The binder covers a largely hydrophobic surface on subunit F of the V-type ATP synthase from an Acholeplasmataceae bacterium, where strands and loops lie flanked by helices. Three helices of this 89-residue minibinder meet that surface.

Target sequence: MQIEIACIGEREDIILFQGIGITTFVLKDRVDVNQKIDELATSGTKIILVSDIFNEAIAETLERYETKPYPIILSLPLSGVQSEKGLEKIRKDVERAIGINIF

Starting binder: SLSDGKRAAVLLVAGKFVMSFKTQVKKIEEEGASEERKLKLLRRIKLGLEFIEMLASVFDDDDDDDDDEELVEEAKEVLEELRERVLNN

Predicted complex (target, then binder):
């Protein structure tokens, strides 16, 4: 019924995601991140974006949701999003991922 | 810039979906999977495609030669191909 998309990161600059319809949570404590993921999943959130600095801390939580259709939890390198070097690297990573014309 | 940040966000999401679903599809092809597991993966790929399409609205309107929009469209094409691979497995 409702589609909800959330972003969890350690830096305030993730607020840019609010401009494209994504609810954001700036959290620094690993326990808080895992708890927020469970809360969002329980409330029916479909997609959760999480800063990849939390990868070790959320591994067990990711396993718990892997067999379910929702939420899809994506671990992303969010710290590079606002720099030109970060954007350029992201472009190259996408090109590599899709397997086209890599120079 | 705020526009660059939005572009980066869309590209990050698209690239991550491509890599994640490539890995999951390869695993199914190598190990086999129940029909239930394949159906769940198909639902997740469909959700990823819908989400990327929603985010791609950032590229609307006035830039005919937007290379980032082309990258996103190609990522969507890869996801469609992955969907077909699951269906044919």
């Amino acid at each position: 019924m409702q589609i909800e998309i959330a972003c969890i990161g350690e830096r305030e600059d993730i607020i840019l995601f609010q401009g494209i319809g994504i609810t954001t949570f700036v959290l620094k404590d690993r326990v808080d991140v895992n708890q927020k993921i469970d809360e969002l999943a329980t409330s029916g959130t479909k997609i959760i974006l999480v800063s990849d600095i939390f990868n070790e801390a959320i591994a067990e939580t990711l396993e718990r949701y892997e067999t379910k259709p929702y939420p899809i939890i994506l671990s992303l390198p969010l710290s590079g999003v606002q720099s030109e070097k970060g954007l350029e690297k992201i472009r190259k990573d996408v090109e590599r991922a899709i397997g086209i014309n890599i120079f | 810039s705020l526009s660059d940040g939005k572009r980066a966000a869309v590209l990050l999401v698209a690239g991550k979906f491509v890599m994640s679903f490539k890995t999951q599809v390869k695993k199914i092809e190598e190990e086999g999977a129940s029909e239930e597991r394949k159906l769940k993966l198909l639902r997740r790929i469909k959700l990823g495609l819908e989400f990327i399409e929603m985010l791609a609205s950032v590229f609307d309107d006035d830039d005919d030669d937007d290379d980032d929009e082309e990258l996103v469209e190609e990522a969507k094409e890869v996801l469609e191909e992955l969907r077909e691979r699951v269906l044919n497995n």

All structures and binding effects here are model predictions, not laboratory findings. Each trial mutates the best binder so far, called the parent sequence, and is compared with it.

## Trial 1: position 43

If the R43E variant were made, would it lose grip on the target? No, its grip is predicted to tighten. On binder helix 2, Arg43 has no lasting contact, whereas Glu43 rests against target Pro69. Binder Arg44 gains hydrogen bonds to the backbone of target Tyr65 and Pro69, perhaps settling more easily without a positive neighbour. R43E enters the parent sequence.

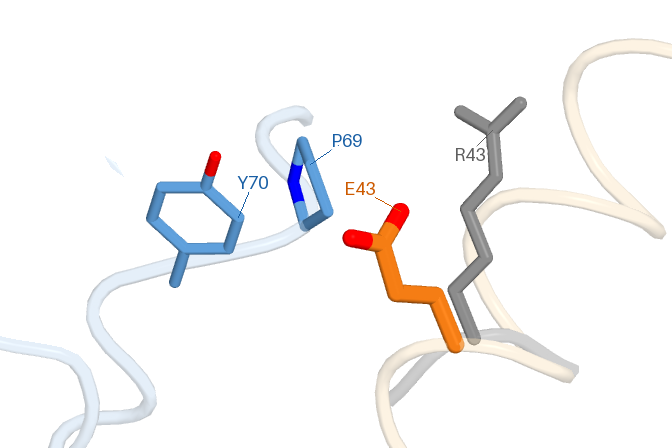
R43E beside target Pro69 and Tyr70, with the old side chain gray, the new one orange and target residues blue. Throughout, dashed lines are the polar contacts of just the one model drawn; only those that persist from model to model count as bonds in the text.

## Trial 2: positions 18, 43 and 70

Are V18T, E43S and E70L together likely to make the binder stickier? No, it is predicted to be less sticky. On binder helix 1, Thr18 keeps valine's contact with target Ala97 and adds Ile98. Ser43 lets go of target Pro69, and position 70 on helix 3 has no stable contact either way. Losing Pro69 may matter, but the three effects cannot be separated. All are discarded.

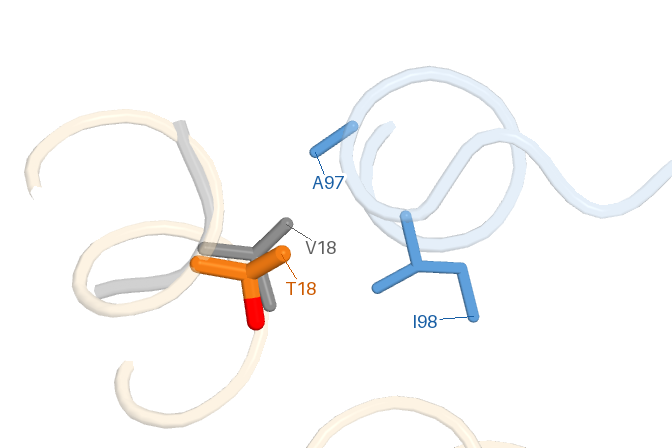
V18T with target Ala97 and Ile98.

## Trial 3: position 54

Does M54Q damage binding? It doesn't; predicted binding is stable. Met54 on binder helix 2 lies against target Ile5, while glutamine's amide hydrogen-bonds to the backbone of target Ile3. The polar contact seems to repay the lost hydrophobic one. The parent sequence is unchanged.

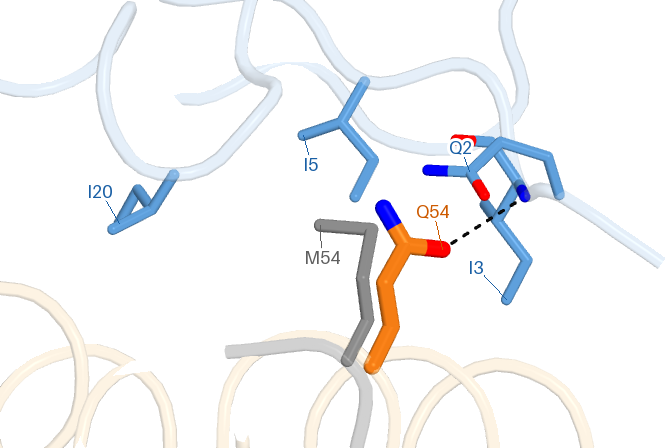
M54Q with target Gln2, Ile3, Ile5 and Ile20.

## Trial 4: position 71

Does L71Y favour or disfavour binding? It strongly disfavours binding in the model. Leu71 on binder helix 3 nestles against Arg91, Val94 and Glu95 of a target helix. Tyrosine keeps only Val94 of these, reaching instead to Ile98 and Ile102, and binder Lys16 loses its hydrogen bond to target Ser75's backbone. The ring may be too bulky for leucine's seat. Leu71 stays.

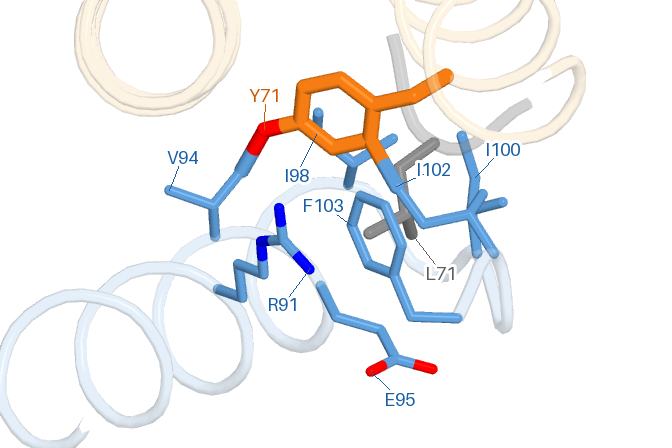
L71Y among target Arg91, Val94, Glu95, Ile98 and Ile102.

## Trial 5: positions 5, 11 and 71

What verdict describes the predicted effect of G5V, L11Q and L71F on binding? Decline, and a large one. On binder helix 1, Gly5 and Leu11 only graze the target, whereas Val5 meets target Leu16 and Gln11 meets target Ile102. Phe71 makes the same exchange of partners as tyrosine did. That resemblance casts suspicion on the ring, though the other mutations may contribute. None is kept.

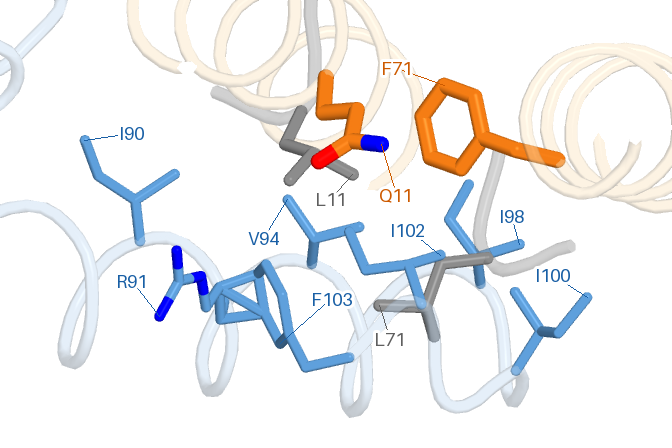
L71F and L11Q near target Ile90, Arg91, Val94, Ile98 and Ile102.

## Trial 6: position 9

Does A9L compromise binding relative to the parent sequence? No, it is a predicted improvement. Ala9 on binder helix 1 touches target Phe17; leucine keeps that contact and extends to target Leu49. The longer side chain probably fills hydrophobic space that a methyl group leaves empty. A9L is carried forward.

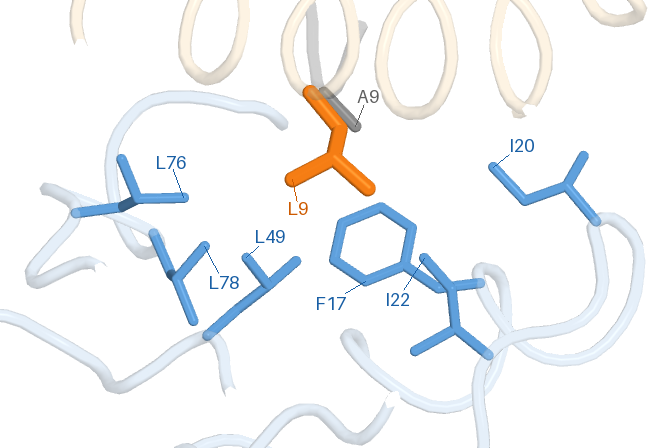
A9L with target Phe17, Ile20, Leu49 and Leu76.

## Trial 7: position 12

Would the L12F variant lose grip on the target? Yes, its predicted grip loosens greatly. On binder helix 1, leucine and phenylalanine touch the same target residues: Leu76, Pro77 and Ile90. Elsewhere, binder Leu9 parts from target Leu49, and binder Lys22 and Arg44 each lose a hydrogen bond. The rigid ring may pry the surfaces apart. The mutation is dropped.

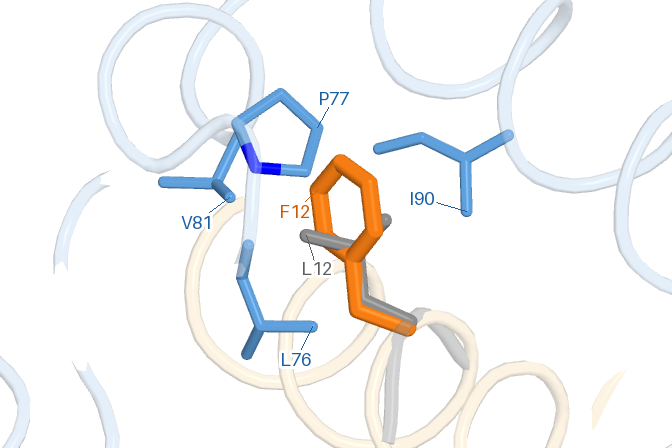
L12F with target Leu76, Pro77, Val81 and Ile90.

## Trial 8: position 47

Is L47W likely to make the binder stickier? No, the model expects it to be less sticky. Leu47 on binder helix 2 touches target Ile72, and tryptophan adds target Lys46, Pro69 and Tyr70. Yet binder Lys22 loses its hydrogen bond to target Ile98's backbone, so accommodating the large ring may cost more than it returns. Leu47 remains.

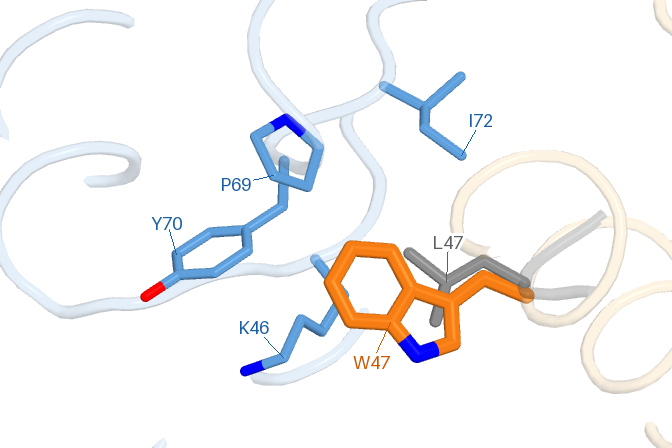
L47W with target Lys46, Pro69, Tyr70 and Ile72.

## Trial 9: position 12

Does L12M harm binding? It doesn't; computed binding holds steady. Binder Met12 retains leucine's contacts with target Leu76, Pro77 and Ile90 and adds Val81. A flexible chain can presumably adapt to this spot where phenylalanine cannot. With no clear gain, the parent sequence keeps Leu12.

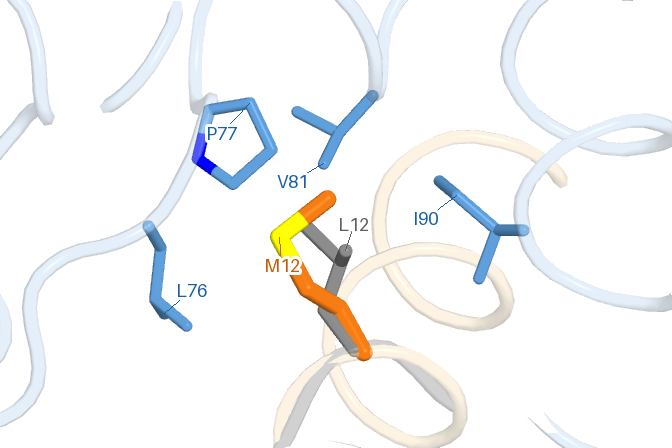
L12M with target Leu76, Pro77, Val81 and Ile90.

## Trial 10: positions 44 and 51

Do R44N and F51L together favour or disfavour binding? They are predicted to disfavour it sharply. Both shorten side chains on binder helix 2. Asn44 still hydrogen-bonds to target Pro69's backbone and touches Ile72, but loses arginine's bond to the Lys68 backbone. Leu51 keeps target Ile5 and Ile47 but falls short of Leu49, which phenylalanine reaches. Either loss could be responsible, and neither mutation is kept.

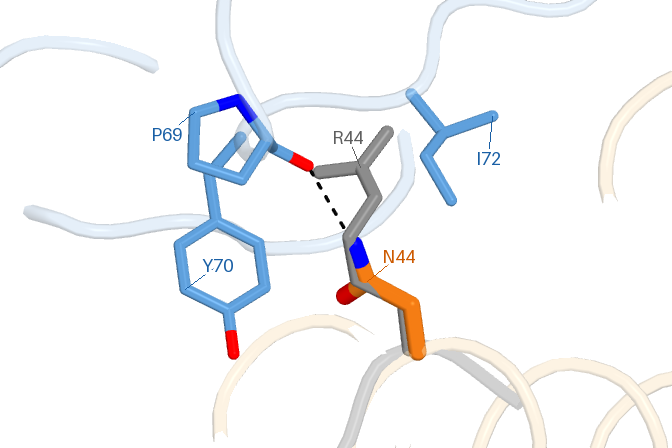
R44N with target Pro69, Tyr70 and Ile72, the old binder overlaid on the new pose.

## Trial 11: positions 4 and 19

What do D4I and M19R do to predicted binding? Improvement. On binder helix 1, Asp4 touches target Leu87, whereas Ile4 meets target Pro77 and Leu78, apolar company that should suit it. Arg19 keeps methionine's contact with target Ala97, gives up Ile100 and hydrogen-bonds to Asp93's backbone. The binder also shifts, bringing its Ser3 into hydrogen bonds with target Asp13. Both mutations go forward, their separate shares unknown.

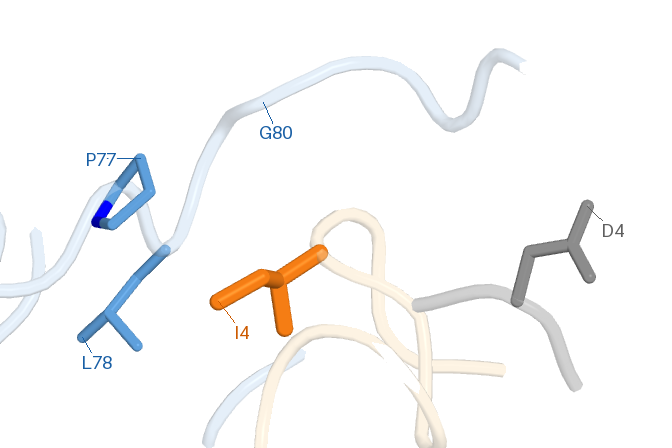
D4I with target Pro77, Leu78 and Gly80, the old binder overlaid on the new pose.

## Trial 12: position 71

Does L71I compromise binding? Yes, the model predicts that it does. Binder Ile71 touches target Arg91, Val94 and Glu95 just as leucine does, so the contacts offer little explanation. Isoleucine branches closer to the backbone and may sit less comfortably in helix 3. The parent sequence retains leucine.

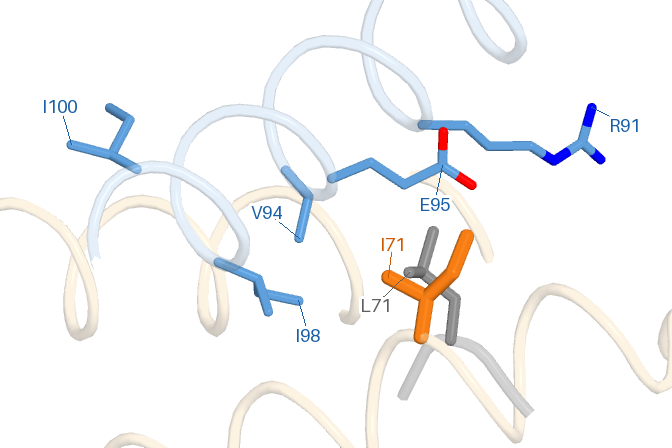
L71I with target Arg91, Val94, Glu95, Ile98 and Ile100.

## Trial 13: position 22

If K22R were made, would the binder's grip weaken? No, its predicted grip stays about the same. Lys22 on binder helix 1 hydrogen-bonds to the backbone of target Ala97 and Ile98, at a helix end where exposed carbonyls welcome positive charge. Arginine bonds only to Ala97 but preserves the charge, which may suffice. Lys22 stays.

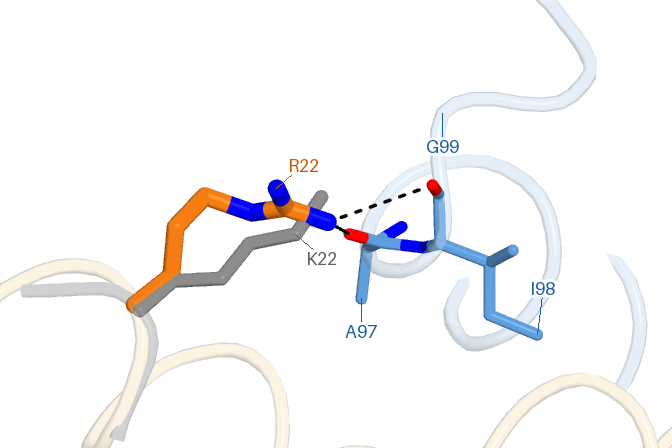
K22R with target Ala97, Ile98 and Gly99.

## Trial 14: position 21

Is F21L likely to make the binder stickier? No, less sticky is the prediction. Phe21 on binder helix 1 only brushes target Ile72, and leucine makes no lasting contact. The binder shifts, and its Ser3 loses the hydrogen bonds to target Asp13. The ring may support the binder's own shape, though the contacts cannot establish that. Phe21 is retained.

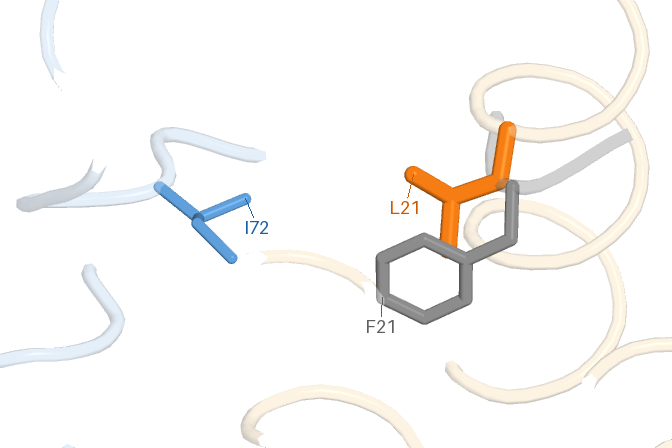
F21L near target Ile72.

## Trial 15: positions 8, 12 and 54

Do A8G, L12M and M54Q together damage binding? They don't; predicted binding improves. Binder Gly8, like alanine, only skims the target. Met12 adds target Leu76 and Val81 to leucine's Pro77 and Ile90. Gln54 replaces a loosely engaged methionine, touching target Gln2 and hydrogen-bonding to Ile3's backbone. The binder shifts again, its Ser3 releasing target Asp13 while its Gly5 forms a backbone-to-backbone hydrogen bond with target Val81.

L12M and M54Q are each neutral in earlier parent sequences, but that does not single out A8G, since the background has changed. All three are carried forward.

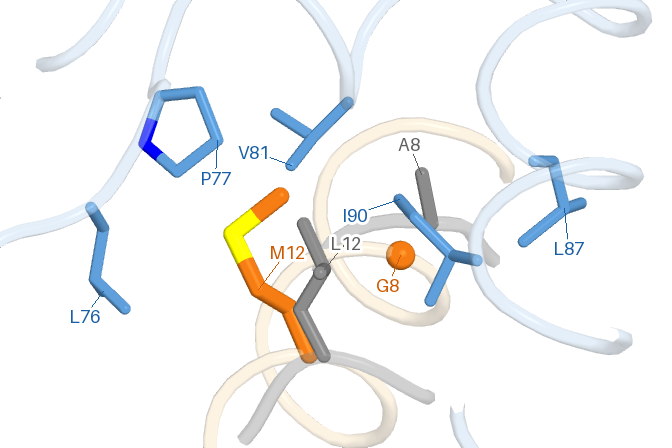
L12M and A8G with target Leu76, Pro77, Val81, Leu87 and Ile90.

## Trial 16: positions 17 and 20

Do F17L and S20K favour or disfavour binding? The pair disfavours it in the model. On binder helix 1, Phe17 spans target Ile47, Ile72 and Leu74, while leucine holds only Leu74. Lys20 forms a salt bridge with target Glu66 where serine has no steady partner, but binder Lys40 loses its bond to that residue's backbone. The new charge pair apparently cannot offset these losses. Both mutations are discarded.

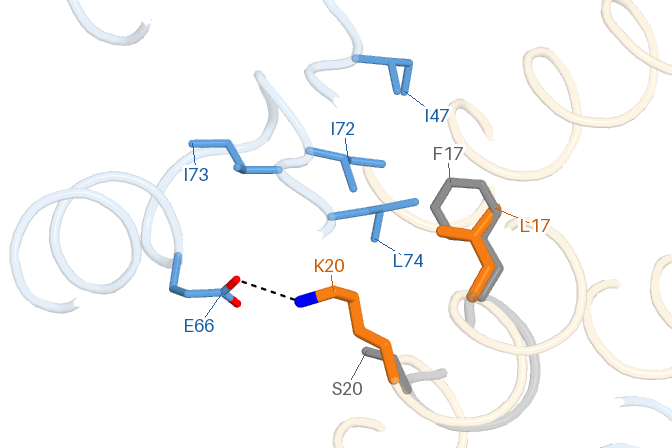
F17L and S20K with target Ile47, Glu66, Ile72 and Leu74.

## Trial 17: position 57

What verdict sums up the predicted effect of S57A on binding? None. Neither serine nor alanine at this spot on binder helix 2 engages the target, so removing the hydroxyl probably matters little. The parent sequence stands.

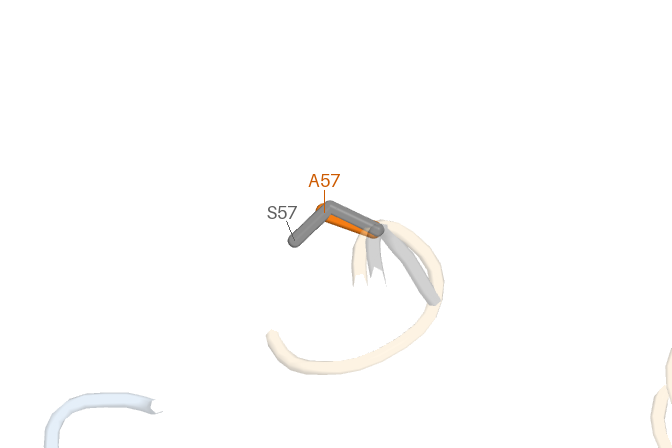
S57A, with no target residue close enough to be drawn.

## What this target wants

The best design comes from trial 15 and carries D4I, A8G, A9L, L12M, M19R, R43E and M54Q. It is predicted to bind far better than the starting binder, with a confidently modelled interface.

Final binder: SLSIGKRGLVLMVAGKFVRSFKTQVKKIEEEGASEERKLKLLERIKLGLEFIEQLASVFDDDDDDDDDEELVEEAKEVLEELRERVLNN

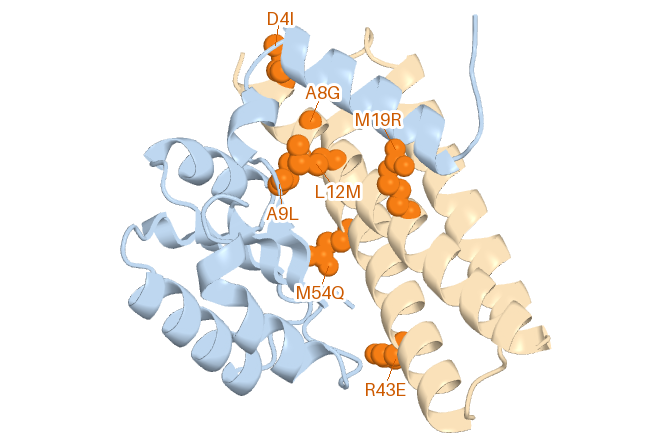
The final complex, with the target pale blue, the binder pale orange and side chains that differ from the start as orange spheres.

The predictions favour a closely fitted hydrophobic centre. On the binder, that means leucine at 9 against target Phe17 and Leu49, and methionine or leucine at 12 against target Pro77 and Ile90. Binder Leu71 suits the target helix around Val94, and Leu47 suits target Ile72. Binder Phe17 and Phe51 cover the target's strands and appear worth keeping, although each is replaced only alongside another mutation. So does Phe21, despite its scant contact.

Around that centre, the predictions favour long polar side chains that reach the target's backbone: binder Arg19 and Lys22 or Arg22 near target Asp93 to Ile98, Arg44 along target Tyr65 to Pro69, and Gln54 at target Ile3. Binder Glu43 is preferred to arginine beside target Pro69. Ile4 and Gly8 belong to favoured combinations, with their own contributions unresolved.

The predictions argue against phenylalanine at binder position 12, tryptophan at 47, and an aromatic ring or isoleucine at 71. On this surface, the shape of a side chain appears to matter more than how many target residues it touches.